Scientist: The target is the Staphylococcus bacillithiol transferase BstA: MAKDTLNDAIELGINHLLEGYDNWEVASVLDKESDYFPNTLHWQYGHLLTVFELALSMVEQNEVDVGRYNQLFGYGTRPSDWGDAEVPEIDDILEHIKTLPERVGNLTSTQLETELEEPMIGCETLGELIGLNAIHVPLHNGKIEEMTRVLKQV

The starting nanobody, numbered sequentially rather than by an antibody scheme, is: QVQLQESGGGLVQPGGSLRLSCAASGFTFSSHRMYWVRQAPEKGLEWVSTISRDGGITYYKESVKGRFTVSRDNAKNTLYLQMNSLKPEDAAQYYCATMRVTIWSLEIQYRGQGTQVTVSS

All structures and binding changes here are computed predictions, not laboratory measurements.

What is the net effect of V101→L, in the binder's CDR3?

Colleague: A net loss in predicted binding. V101 rests against the target's helical residues L54 and M58. Leucine may be too long there, but the variant has no reliable pose to confirm that. The starting design remains the incumbent.

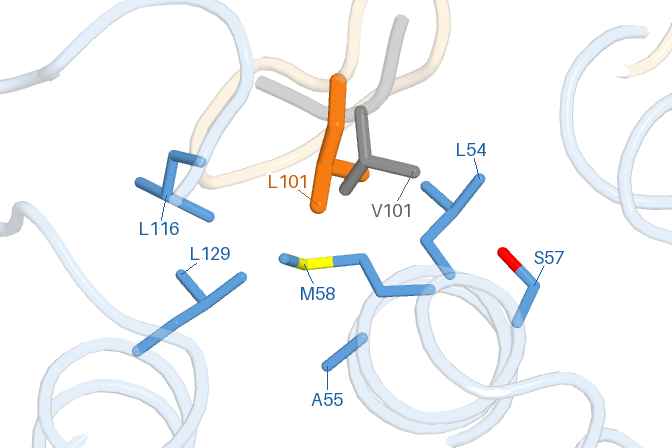
V101→L, with the old side chain gray, the new one orange, and target residues including L54 and M58 blue. Each close-up shows one of several predicted models, with close polar atoms joined by dashes; only those that persist from model to model count as bonds in the text.

Scientist: Is R33→Q, in CDR1, an upgrade or a downgrade?

Colleague: A large predicted upgrade, and the new incumbent. Glutamine keeps arginine's hydrogen bond to the target's S57 backbone and adds contact with E60. Binder residues W47, R53 and S105 also gain hydrogen bonds to target D65, E60 and N70, respectively. The shorter, neutral side chain may let the surfaces settle together.

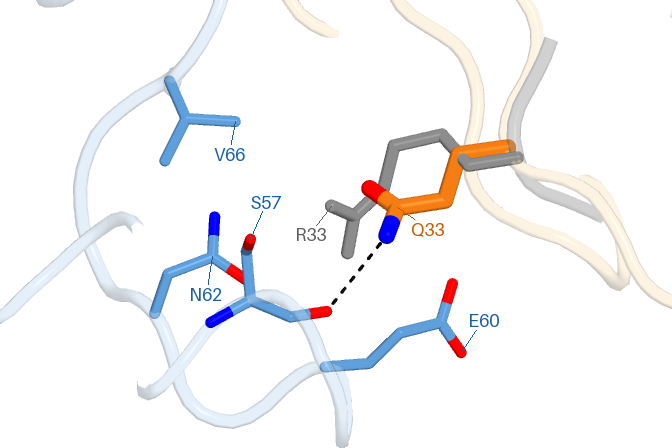
R33→Q with target S57, E60, N62 and V66.

Scientist: Is R53→N, in CDR2, bad news for binding?

Colleague: Yes, very bad news in the prediction. R53 forms a salt bridge with target E60 and a hydrogen bond to the M58 backbone. Asparagine manages only a hydrogen bond to E60, and the binder's Q33 loses its contacts too. Arginine's reach and charge probably both matter, and it stays.

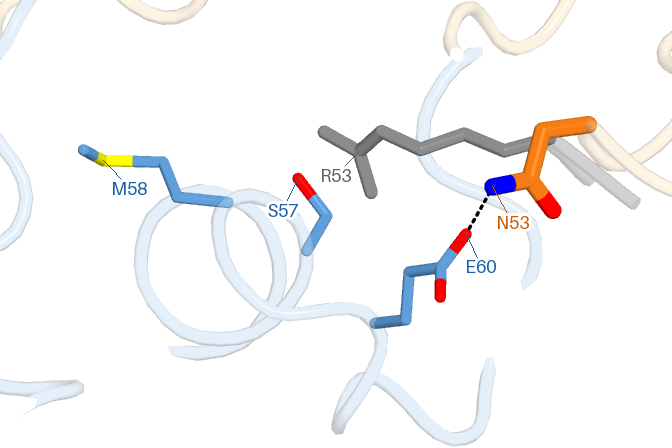
R53→N with target S57, M58 and E60.

Scientist: How does Q109→N, in CDR3, affect binding strength?

Colleague: Computed strength falls sharply, so the swap is dropped. Q109 hydrogen-bonds to target E117. Asparagine carries the same amide on a shorter stem and may fall short, though its pose is too uncertain to tell.

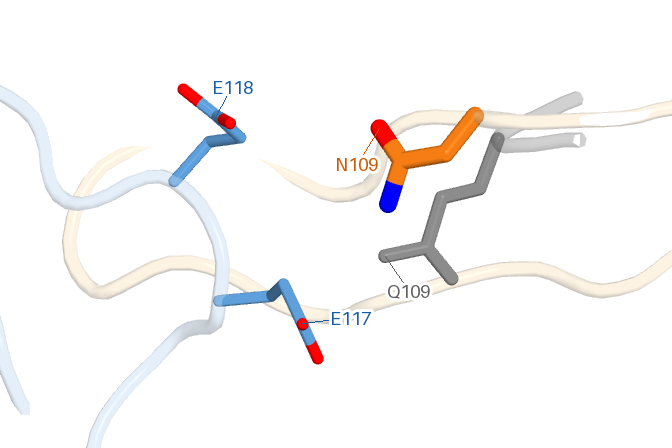
Q109→N laid onto the earlier design's pose, with target E117 and E118.

Scientist: Does L106→H, also in CDR3, lose affinity?

Colleague: Yes, a great deal of predicted affinity. L106 nestles against target L54, V66 and N70, and its backbone hydrogen-bonds to N70. The variant cannot be placed confidently, but a polar ring plausibly suits this largely hydrophobic patch poorly. Leucine stays.

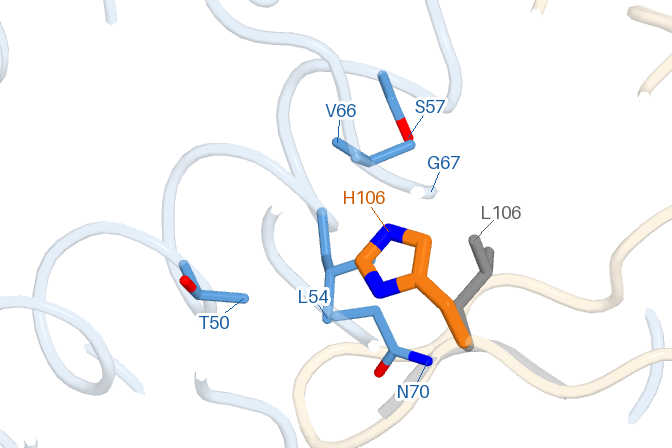
L106→H laid onto the earlier design's pose, with target residues including L54, V66 and N70.

Scientist: What is the net effect of I103→L, in the same loop?

Colleague: Essentially none on modelled binding. Isoleucine touches target M120, C123 and L132. Leucine keeps only M120, and the binder's W104 loses contact with target L132. The contacts don't explain why those losses are tolerated. The incumbent stands.

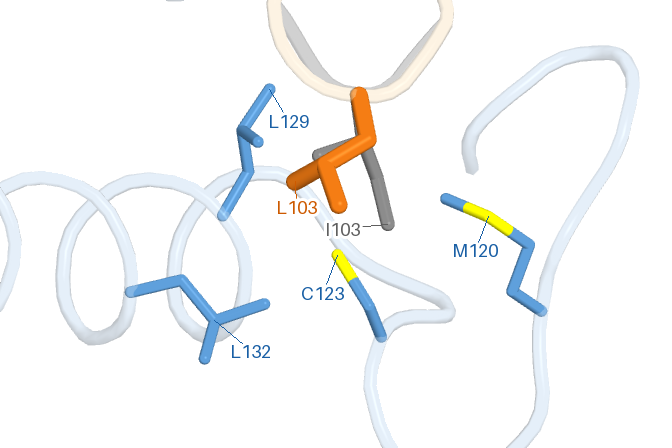
I103→L with target M120, C123, L129 and L132.

Scientist: Is I103→P an upgrade or a downgrade?

Colleague: A predicted upgrade, so it joins Q33 in the incumbent. Proline keeps target M120 and L132, trading C123 for I121 and L129. The binder's T102 now meets target M120, and its W104 meets I121. Proline's rigid ring may shape the loop to this hydrophobic surface. That apparently outweighs the losses: hydrogen bonds from binder W47 and W104 to target D65 and N133, and binder R100's packing against E118.

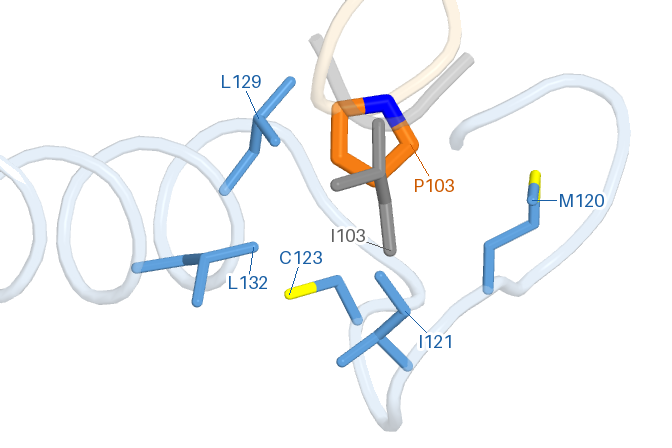
I103→P with target M120, I121, C123, L129 and L132.

Scientist: Is the next step, R100→K in CDR3, bad news?

Colleague: Neither good nor bad, as predicted. Both side chains lie against target E117, and lysine adds a salt bridge to E118. Water may compete with that pairing enough to cancel its benefit. R100 stays.

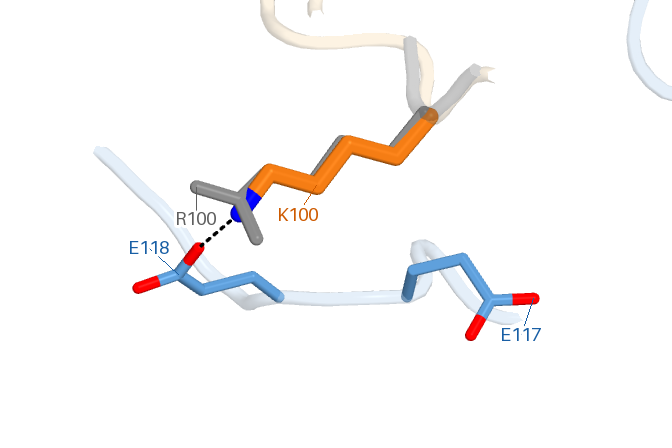
R100→K with target E117 and E118.

Scientist: What does L106→Y do to binding strength?

Colleague: Expected strength drops steeply, and the incumbent holds. No dependable pose emerges to compare with leucine's fit against target L54, V66 and N70. Since histidine also fares badly, this site may prefer an aliphatic side chain to a ring bearing polar atoms.

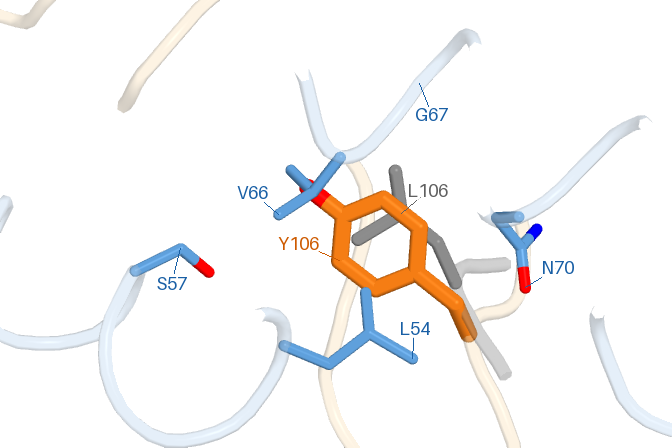
L106→Y with target residues including L54, V66 and N70.

Scientist: Does H32→K, in CDR1, lose affinity?

Colleague: No, predicted affinity is about the same. Histidine has no consistent target contact, while lysine forms a salt bridge with target E117. Again, an extra charge pair on this acidic loop brings no clear gain, so H32 remains.

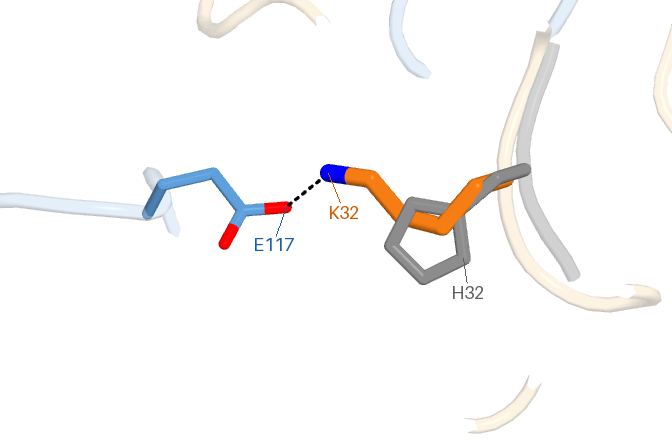
H32→K with target E117.

Scientist: What is the net effect of Y35→Q, also in CDR1?

Colleague: A large net loss in computed binding, so tyrosine stays. It only grazes target V66 and G67, and glutamine still brushes G67. Such faint contacts don't account for the result.

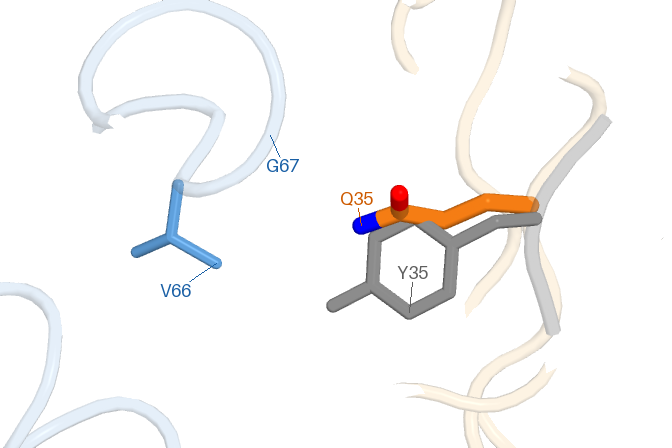
Y35→Q with target V66 and G67.

Scientist: Is S52→G, in CDR2, an upgrade or a downgrade?

Colleague: Neither; the prediction is a sideways move. Serine and glycine both just skim target E60, suggesting that the hydroxyl contributes little. The incumbent is unchanged.

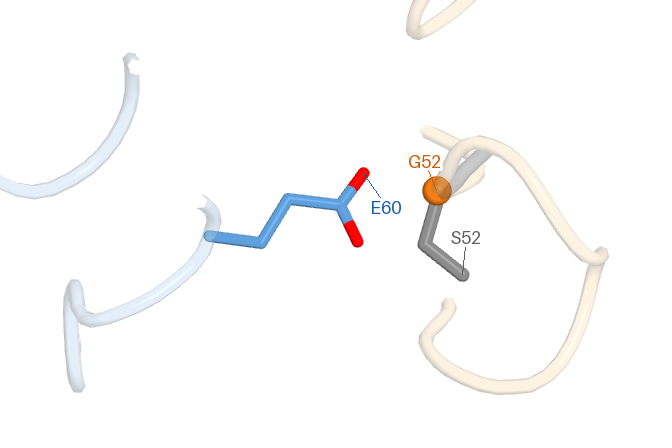
S52→G with target E60.

Scientist: With the binder's Q33 and P103 in place, is V101→L bad news?

Colleague: Yes, modelled binding weakens again, and valine stays. Leucine retains target L54 and M58 and reaches M120, but binder R100, T102 and P103 lose their respective contacts with target E117, M120 and L129. The extra bulk seems to displace its neighbours.

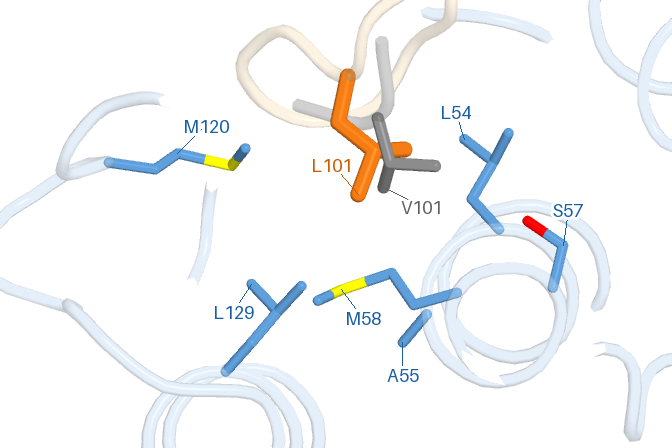
V101→L with target residues including L54, M58, M120 and L129.

Scientist: What is the impact of Y35→V on binding strength?

Colleague: Predicted strength decreases greatly, and the swap is discarded. Valine loses tyrosine's light touch on target V66 and G67. The binder's Q33 also lets go of target S57 and E60, and its W47 loses a backbone hydrogen bond to target Q71. Taken with the glutamine result, this suggests that the large ring supports the binder's own binding surface.

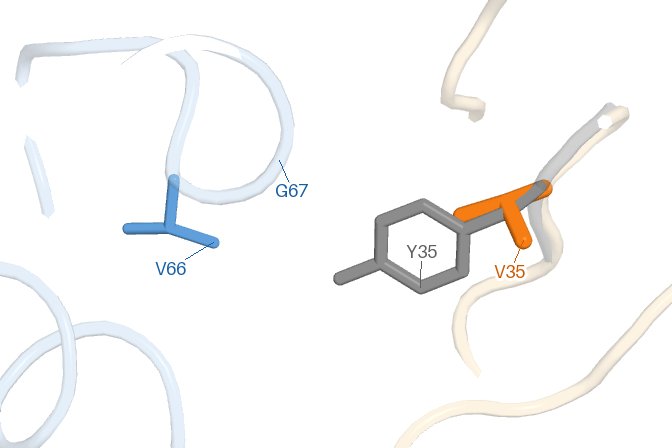
Y35→V with target V66 and G67.

Scientist: Does Y59→K, in CDR2, lose affinity?

Colleague: Yes, computed affinity is lost, so Y59 remains. Tyrosine lies against target V64 and D65, whereas lysine keeps only D65 and forms no salt bridge with it. A broad ring probably covers this loop better than a flexible chain.

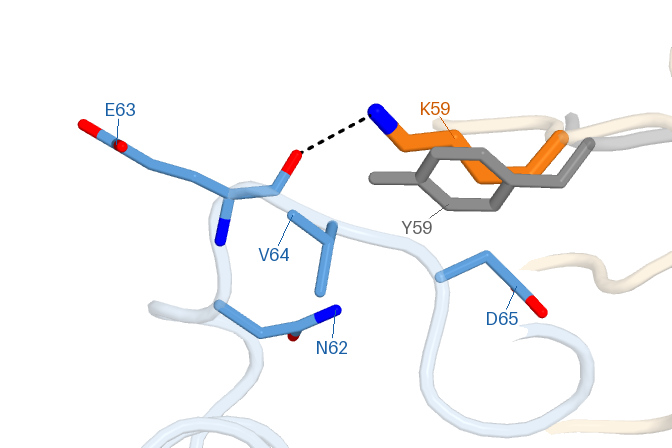
Y59→K with target N62, E63, V64 and D65.

Scientist: Which design comes out best overall?

Colleague: The one carrying R33→Q and I103→P, which has a confidently modelled interface and is predicted to bind far better than the start: QVQLQESGGGLVQPGGSLRLSCAASGFTFSSHQMYWVRQAPEKGLEWVSTISRDGGITYYKESVKGRFTVSRDNAKNTLYLQMNSLKPEDAAQYYCATMRVTPWSLEIQYRGQGTQVTVSS

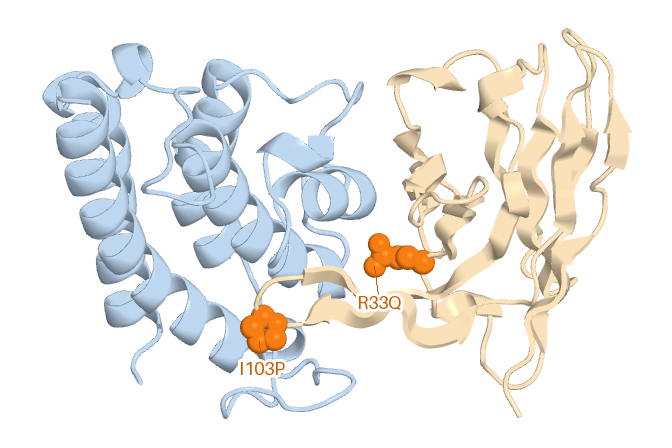
The final complex, with the target pale blue, the binder pale orange, and the side chains from R33→Q and I103→P as orange spheres.

Scientist: What does this target want from a binder?

Colleague: The predictions favor compact hydrophobic side chains in CDR3: valine at 101 against target L54 and M58, proline at 103 against M120, I121, L129 and L132, and leucine at 106 against L54 and V66. Around them, they favor polar groups of suitable length: glutamine at 33 for the target's S57 backbone, arginine at 53 for E60, and glutamine at 109 for E117. They also favor keeping the binder's Y59 and Y35, although Y35 hardly meets the target. Binder W47, T50 and W104 make contacts too, but no swap tests them.

Extra salt bridges to target E117 or E118 offer no clear predicted gain. The changes to avoid, on these predictions, are enlarging binder position 101, putting polar rings at 106, shortening 53 or 109, and giving up the aromatic rings at 35 and 59.